# A minibinder on the helices and loops of a cytidylyltransferase

The surface this binder covers is a patch of helices and adjoining loops, where small hydrophobic side chains mix with acidic ones. It belongs to an acylneuraminate cytidylyltransferase family protein from Bacteroidota.

Target sequence: MKILAVIPARGGSKGIPRKNIKMLGSKPLIAYSIDVALESQLFDDIIVSTEDDEIAAVASEYGAKVPFLRRKELANDTAPTIDVLVDLLQNEMIARESYDAICLLQCTTPFRDLKEVSKAVEQFKNSNADSLVSVRKVPDHFNPHWTFERNIQGNLKIATGDKHLITRRQELPEAFYRDGSVYLTKVSVILEQKSLFGQSIAYVENKFELEVNLDTMKDWKVAENMLVQ

Starting binder, 76 residues: GLSEEELEEMEREVEEAYRELAEKYLRGEISARELFELRLAAFRKFAKKYGEAVQPVVVKYRRKYEREIEEAKRRR

The predicted pose of the binder on its target:
């Protein structure tokens, strides 16, 4: 199986200016995703998708490929990730390589354990699923069967749409959330279904103790504290 | 592409630049941020001079000297 690691990194960001090349500890944020991808030795190529020349230069110094820049209309706040991936895969330089799958490695989840990334790739190769996503367990208090949504009348309804709450903890179905660490998707699913997930979604439960998703300066400070012993 | 002599010169030039920057950092002459910025400037110069051929060499020596920096810090 020929797998392309893709690291999307546009130059614009509102919460944290120039986030993808801002220093987190001793290296820029993007370097965390590039380094883990290189160190894993699981990927046939590692491409950074960016419209920004400075980001491309940083990515290249860290060993990712930037064979071409992303079109600027796909680098704004509203461009969906799936559109970026479809455009990348339709580029003639990428299409001729005949990759079987994409591994999406977002810059905003910099702390990945090599063992967990390897498990995700191995599980994806062994499954017959359209995609694989890394997940973590939803704590019981936040299980969808124990949460509510506001209805149109301004009152509450059970988030799952059920008429009755599940009252016993041992009866709760396990629930999971995407932690942003790893997405693996067949190229055919991306191109034919315009979907990162497809119809069947395999998973790996991420056991790595460090979890951060960088959206705000508060998140950034948490990540910095995780690097200090 | 590049001749064997040109490739050897490229490798020496890249290694020397990254070694010197690592040494300056370890001597306290530049900060971690300055090390990052100076390496990027050096990479841009090498890429303009040598094209795509330089990238594997740059990655090799950036990683080598990052490891040496980490090893030196552990001895402190």
């Amino acid at each position: 199986m020929k797998i392309l690691a893709v690291i999307p990194a546009r130059g614009g960001s509102k919460g944290i200016p120039r986030k993808n090349i801002k220093m987190l500890g001793s290296k820029p944020l993007i370097a965390y995703s590039i380094d883990v991808a290189l160190e894993s030795q699981l990927f046939d190529d590692i491409i950074v998708s960016t419209e920004d020349d400075e980001i491309a230069a940083v990515a290249s110094e860290y060993g990712a490929k930037v064979p071409f820049l992303r079109r600027k209309e796909l680098a704004n706040d509203t461009a969906p990730t799936i559109d970026v991936l479809v455009d990348l895969l339709q580029n003639e330089m990428i299409a001729r390589e005949s990759y079987d799958a994409i591994c999406l490695l977002q810059c905003t989840t910099p702390f990945r354990d090599l063992k967990e990334v390897s498990k995700a790739v191995e599980q994806f190769k062994n499954s017959n699923a359209d995609s694989l996503v890394s997940v973590r367990k939803v704590p019981d208090h936040f299980n969808p069967h124990w949460t509510f949504e506001r209805n149109i009348q301004g009152n509450l309804k059970i988030a799952t749409g059920d008429k009755h709450l599940i009252t016993r903890r041992q009866e709760l179905p396990e629930a999971f959330y995407r932690d942003g660490s790893v997405y693996l998707t067949k190229v055919s699913v991306i191109l034919e279904q315009k979907s990162l997930f497809g119809q069947s979604i395999a998973y790996v439960e991420n056991k790595f103790e460090l979890e951060v998703n960088l959206d705000t300066m508060k998140d950034w400070k948490v990540a910095e504290n995780m690097l200090v012993q | 592409g590049l001749s064997e002599e040109e490739l050897e010169e490229m490798e020496r030039e890249v290694e020397e630049a990254y070694r010197e920057l690592a040494e300056k950092y370890l001597r306290g002459e530049i900060s971690a941020r300055e090390l990052f910025e100076l390496r990027l400037a050096a990479f841009r110069k090498f890429a303009k001079k040598y094209g795509e051929a330089v990238q594997p060499v740059v990655v090799k020596y950036r990683r080598k000297y990052e490891r040496e920096i980490e090893e030196a810090k552990r001895r402190r």

On the target, the helices contribute Asp35, Leu38, Glu39, Ala57, Val58, Ser60, Glu61 and Tyr62, while the loops add Ile21, Met23, Gly25 through Pro28, Gly63 and Ala64. Every structure and binding outcome here comes from computation, with nothing measured. Each round edits the binder and compares the result with the parent sequence, the best design up to that point.

## Helices 2 and 3 against the target's helices

Q: What does F43N+R62L, spanning helices 2 and 3, do to the starting design?

A: Computed binding goes down sharply. In the parent, the binder's Phe43 rests against the target's Ser60 and Glu61, while its Arg62 forms a salt bridge with Asp35 and leans on Glu61 and Tyr62. The edits remove an aromatic ring and a positive charge together, and the variant cannot be placed reliably on the target. Either loss could be responsible.

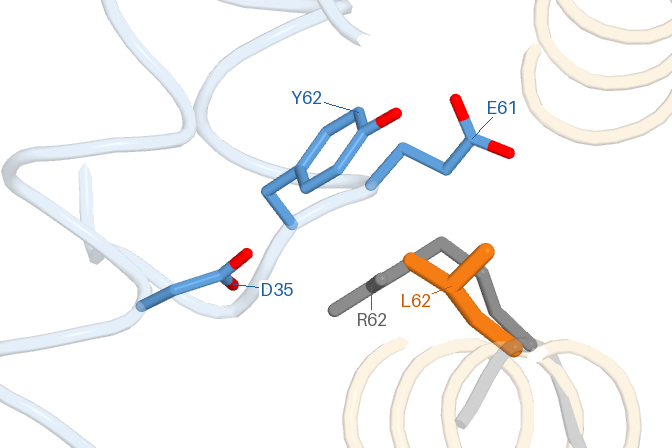
R62L overlaid on the parent's pose near the target's Asp35, Glu61 and Tyr62, with the old side chain gray, the new one orange and target residues blue. Throughout, dashed lines are the polar contacts of just the one model drawn; the discussion ignores those that don't recur across predictions.

Q: How does L40A+R63Q fare on the same helices?

A: It ranks worse. The binder's Leu40 normally covers the target's Ala57 and Val58, and its Arg63 lies against Leu38. Alanine offers less hydrophobic surface and glutamine is shorter than arginine, so either might loosen the fit, but no dependable pose emerges to check this.

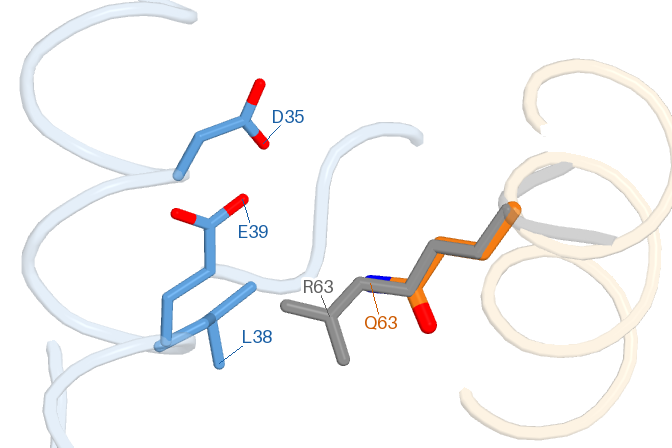
R63Q overlaid on the parent's pose, with the target's Asp35, Leu38 and Glu39.

Q: What comes of F43H+E66Y?

A: The variant underperforms badly in silico, and its placement is uncertain. Histidine keeps a ring at binder position 43, though a smaller, more polar one. On helix 3, tyrosine replaces a glutamate that only grazes the target's Tyr62. The effects of the two edits cannot be separated.

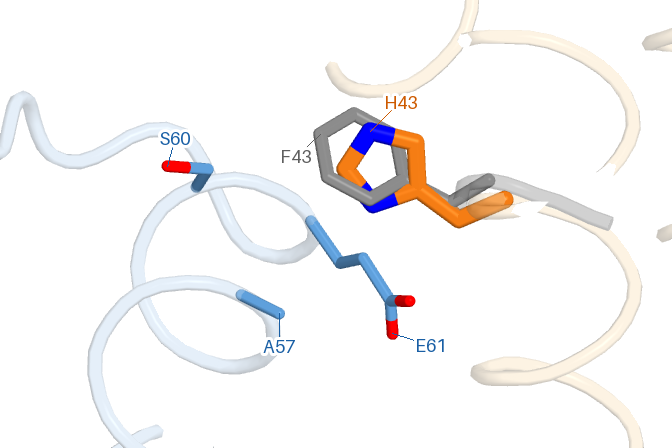
F43H beside the target's Ala57, Ser60 and Glu61.

Q: And F43D on its own?

A: The modelled interface deteriorates severely, again without a trustworthy pose. Aspartate would put a negative charge next to the target's Glu61, but the neutral replacements also appear in poor designs. The likely common cause is the loss of a broad, nonpolar ring over the target's Ser60 and Glu61.

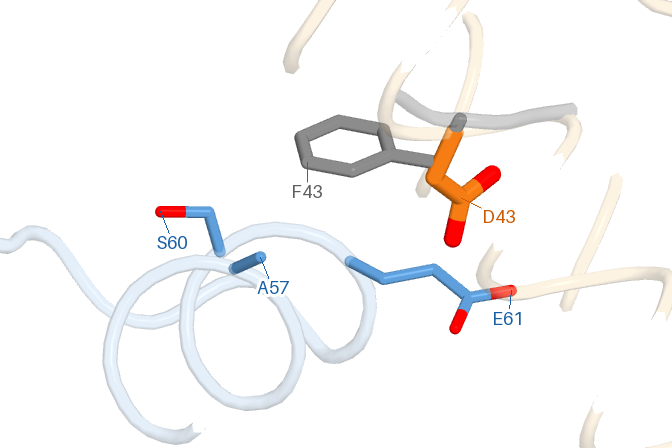
F43D overlaid on the parent's pose, with the target's Ala57, Ser60 and Glu61.

## The outskirts of helix 1

Q: What happens with Y25E?

A: Computed binding goes up, and Y25E joins the parent sequence. Neither tyrosine nor glutamate at this binder position keeps in contact with the target. Glutamate suits helices and might influence the binder's own fold, but the contacts offer no explanation.

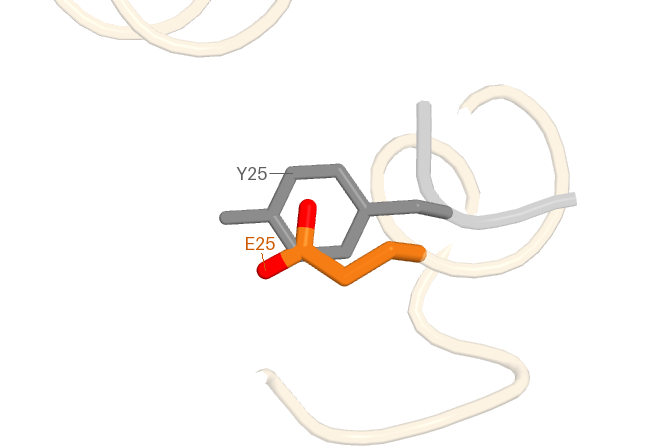
Y25E, with no target residue near enough to draw.

## Helix 3 opposite the target's Asp35

Q: How does R62F compare with the new parent?

A: It ranks much worse. The binder's Phe62 lies against the target's Glu61 and Tyr62 but cannot reproduce arginine's salt bridge to Asp35. The binder's Arg39 also loses its salt bridge to the target's Glu61 and its hydrogen bond to Tyr62. New contacts elsewhere, including binder Val59 against target Gly63, apparently do not compensate.

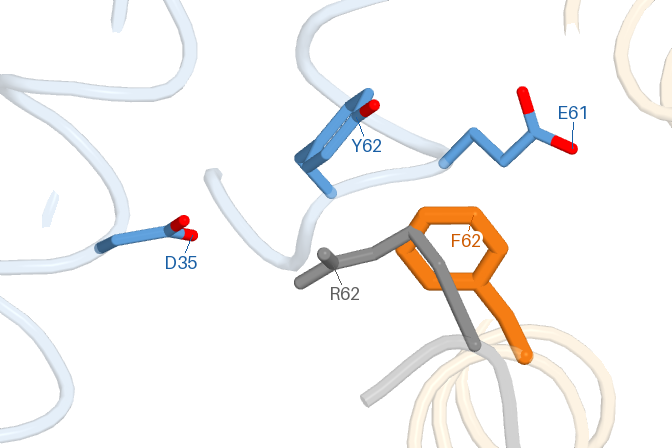
R62F among the target's Asp35, Glu61 and Tyr62.

Q: What about R62A at the same position?

A: This one underperforms in silico, though by less than the phenylalanine. Alanine makes no lasting contact with the target, and the design falls behind despite new hydrogen bonds from binder Arg63 to the backbone of target Tyr62 and from binder Glu70 to target Ser26. Both single edits give up the bridge to Asp35, which suggests that the charge matters. The ring may cost more because it also disturbs the binder's Arg39.

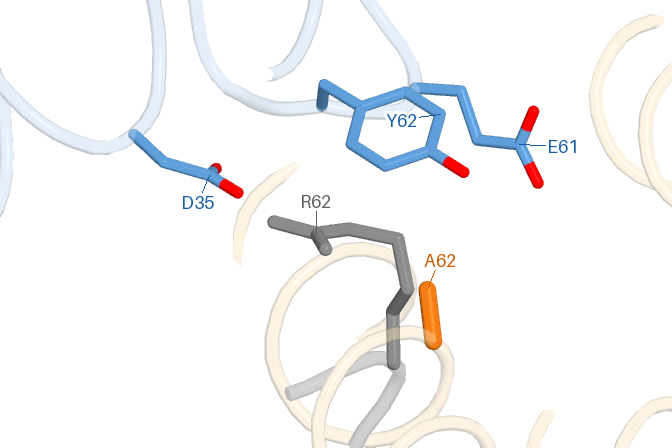
R62A with the target's Asp35, Glu61 and Tyr62.

## Helix 2 over the target's Ala57

Q: What is the effect of R44Y?

A: Computed binding goes down. In the parent, the binder's Arg44 only skims the target's Asp53, Glu54 and Ala57, whereas tyrosine settles against Ala57. Closer contact is evidently not enough. A positive charge near those acidic residues may be useful even without a steady salt bridge.

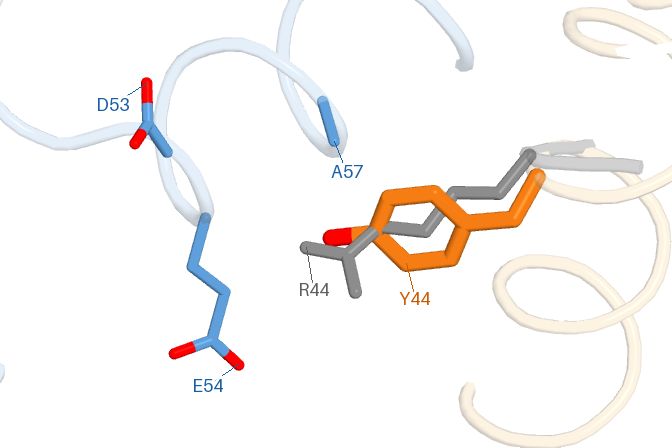
R44Y near the target's Asp53, Glu54 and Ala57.

Q: Where does L40N leave the design?

A: It ranks far below the parent, with no convincing binding pose. Asparagine is close to leucine in size, but its amide needs hydrogen-bond partners that the side chains of the target's Ala57 and Val58 cannot supply. Together with the earlier alanine variant, this suggests that binder position 40 needs a substantial hydrophobic group.

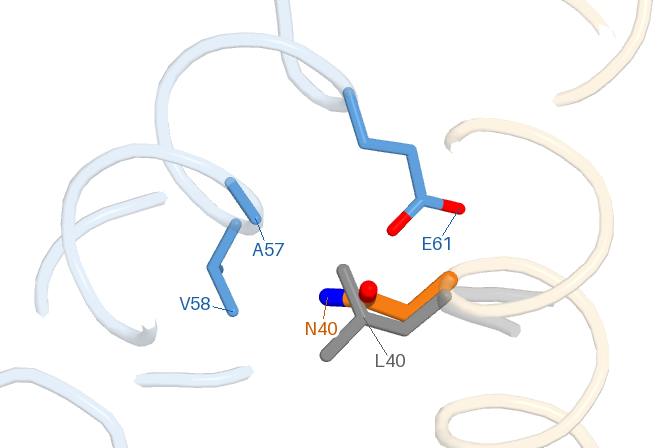
L40N beside the target's Ala57, Val58 and Glu61.

## The start of helix 2 and the target's loop

Q: What does S31D do in the loop leading into helix 2?

A: The modelled interface improves, so S31D is carried forward. Neither side chain holds a contact with the target, but the binder's neighbouring Ala32 now meets the target's Ser26. Aspartate often caps the start of a helix, and it may subtly reposition this one.

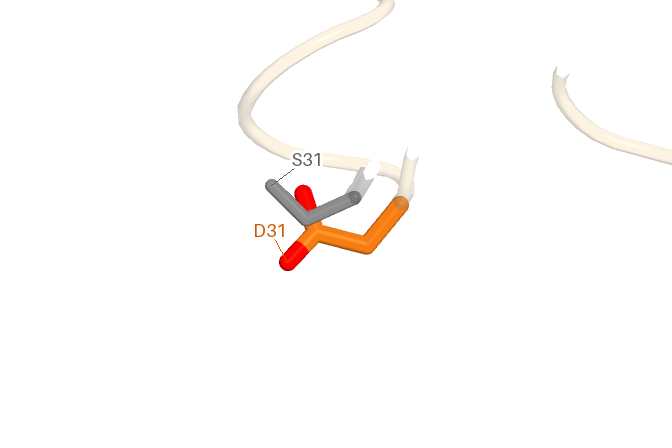
S31D, with no target residue within drawing range.

Q: How does F36M+R63M turn out?

A: The pair outperforms the parent in silico, and both edits stay. The binder's Met36 keeps phenylalanine's contacts with the target's Met23, Pro28 and Tyr62, while giving up Val58. On helix 3, Met63 lies against the target's Asp35 and Leu38, where arginine had been only brushing Leu38 and Glu39.

Elsewhere, the binder's Arg33 gains a hydrogen bond to the backbone of target Ile21 and a salt bridge to Glu54, and binder Leu40 reaches Glu61. Binder Gln55 loses its close packing with target Ser60. Flexible, nonpolar methionines may let the helices seat better, but neither edit can take the credit alone.

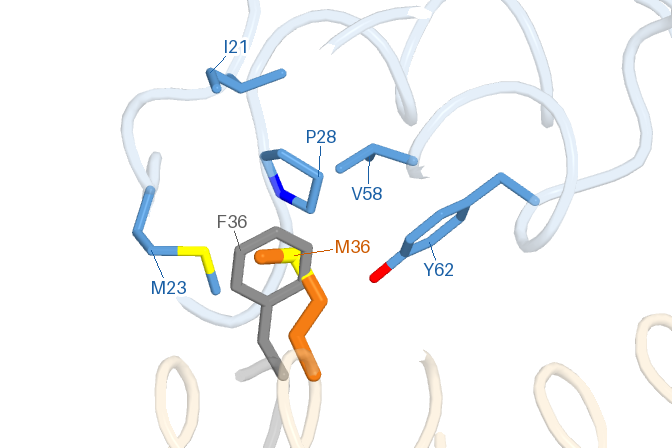
F36M among the target's Ile21, Met23, Pro28, Val58 and Tyr62.

Q: What follows from E13R+M36F, which changes helix 1 and restores the phenylalanine?

A: Computed binding goes down. The binder's Phe36 regains the target's Val58, but the recent gains at binder Arg33 and Leu40 vanish. Binder position 13 stays clear of the target with either side chain. This points toward methionine as the better fit at 36, although an indirect effect of E13R remains possible.

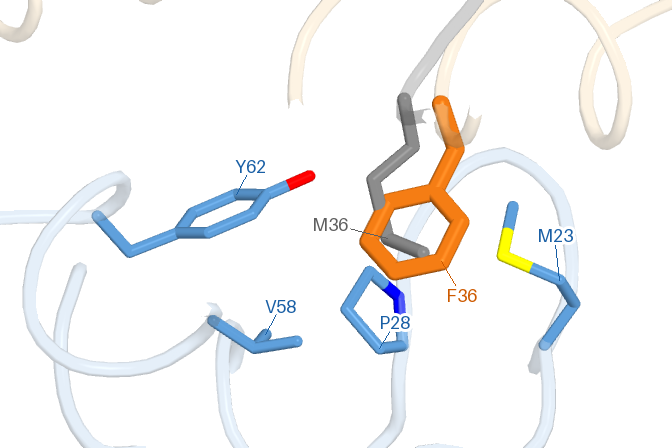
M36F with the target's Met23, Pro28, Val58 and Tyr62.

## Helix 3 along the target's Ser60 to Ala64

Q: What is the result of Q55L+R62M?

A: The modelled interface deteriorates drastically, leaving the pose in doubt. In the parent, the binder's Gln55 hydrogen-bonds to the backbone of the target's Ser60 and Ala64. Its Arg62 bridges to Asp35 and bonds to the backbone of Tyr62. Leucine and methionine side chains cannot replace these polar links. Since losing Arg62 is already costly, the share due to Q55L is unknown.

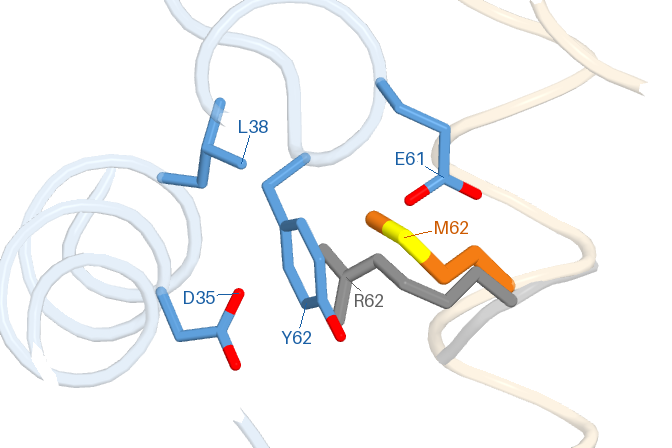
R62M overlaid on the parent's pose, with the target's Asp35, Leu38, Glu61 and Tyr62.

Q: How does V58N+E70L perform?

A: It ranks worse. The binder's Val58 sits against the target's Glu61, and asparagine trades that packing for a hydrogen bond to Glu61's backbone. Meanwhile, binder Tyr18 loses its bond to Glu61 and binder Gln55 its bond to Ala64, so the new link may come at the expense of existing ones. Leu70 also gives up glutamate's faint contact with the target's Ser26, and either edit could contribute.

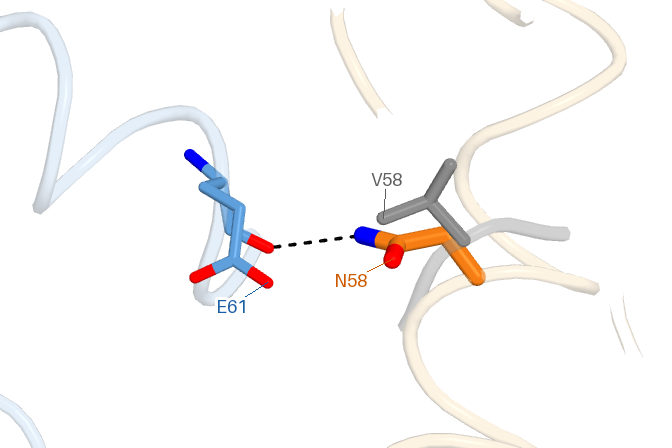
V58N next to the target's Glu61.

Q: What does L35F+V58T bring?

A: Computed binding goes up, and both edits are kept. Binder position 35, on helix 2, has no persistent target contact before or after. The binder's Thr58 keeps valine's branched shape but only grazes the target's Glu61, while binder Arg39 now lies against that glutamate. These modest shifts do not clearly explain the gain or show which edit produces it.

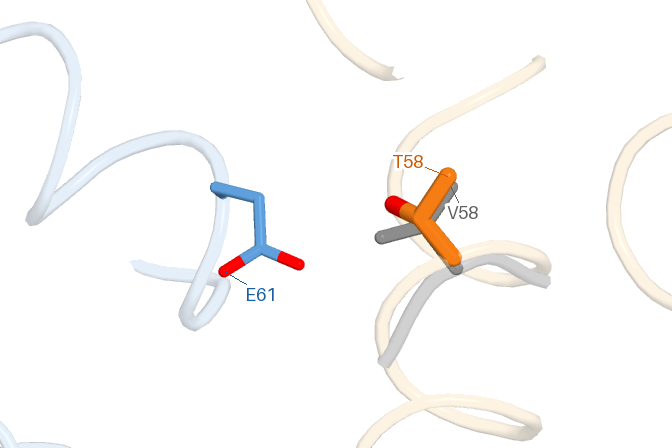
V58T next to the target's Glu61.

## The whole interface

The best design carries Y25E+S31D+L35F+F36M+V58T+R63M. It ranks far better than the start, and its interface is predicted with confidence.

Final sequence: GLSEEELEEMEREVEEAYRELAEKELRGEIDAREFMELRLAAFRKFAKKYGEAVQPVTVKYRMKYEREIEEAKRRR

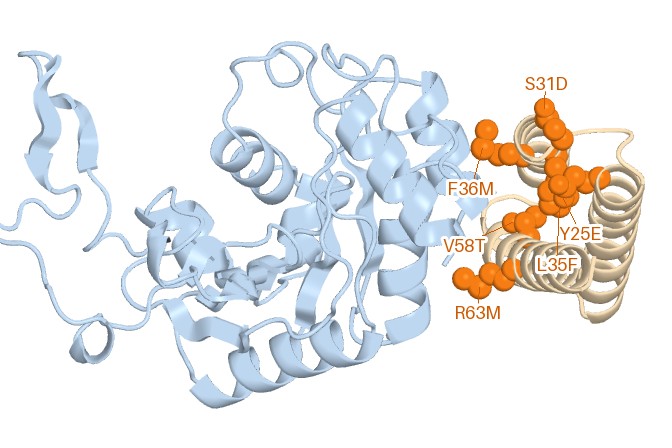
The final complex, with the target pale blue, the binder pale orange and side chains that differ from the start as orange spheres.

The predictions favor a nonpolar centre on the binder's helix 2: phenylalanine at 43 over the target's Ser60 and Glu61, and leucine at 40 over Ala57 and Val58. Methionines appear to suit binder position 36, against the target's Met23, Pro28 and Tyr62, and position 63, against Leu38, although they are only tested alongside other edits.

Around that centre, the models favor arginine at binder position 62 to pair with the target's Asp35, and arginine over tyrosine at 44. The best design also keeps binder Tyr18 and Arg39 bonded to the target's Glu61, and Gln55 bonded to the backbone of Ser60 and Ala64, though none of these is tested alone.

For predicted binding, avoid small or polar replacements at binder positions 40 and 43, and avoid removing the charge at 62. Be wary, too, of any new contact that displaces the hydrogen bonds already holding the target's Glu61 and Tyr62.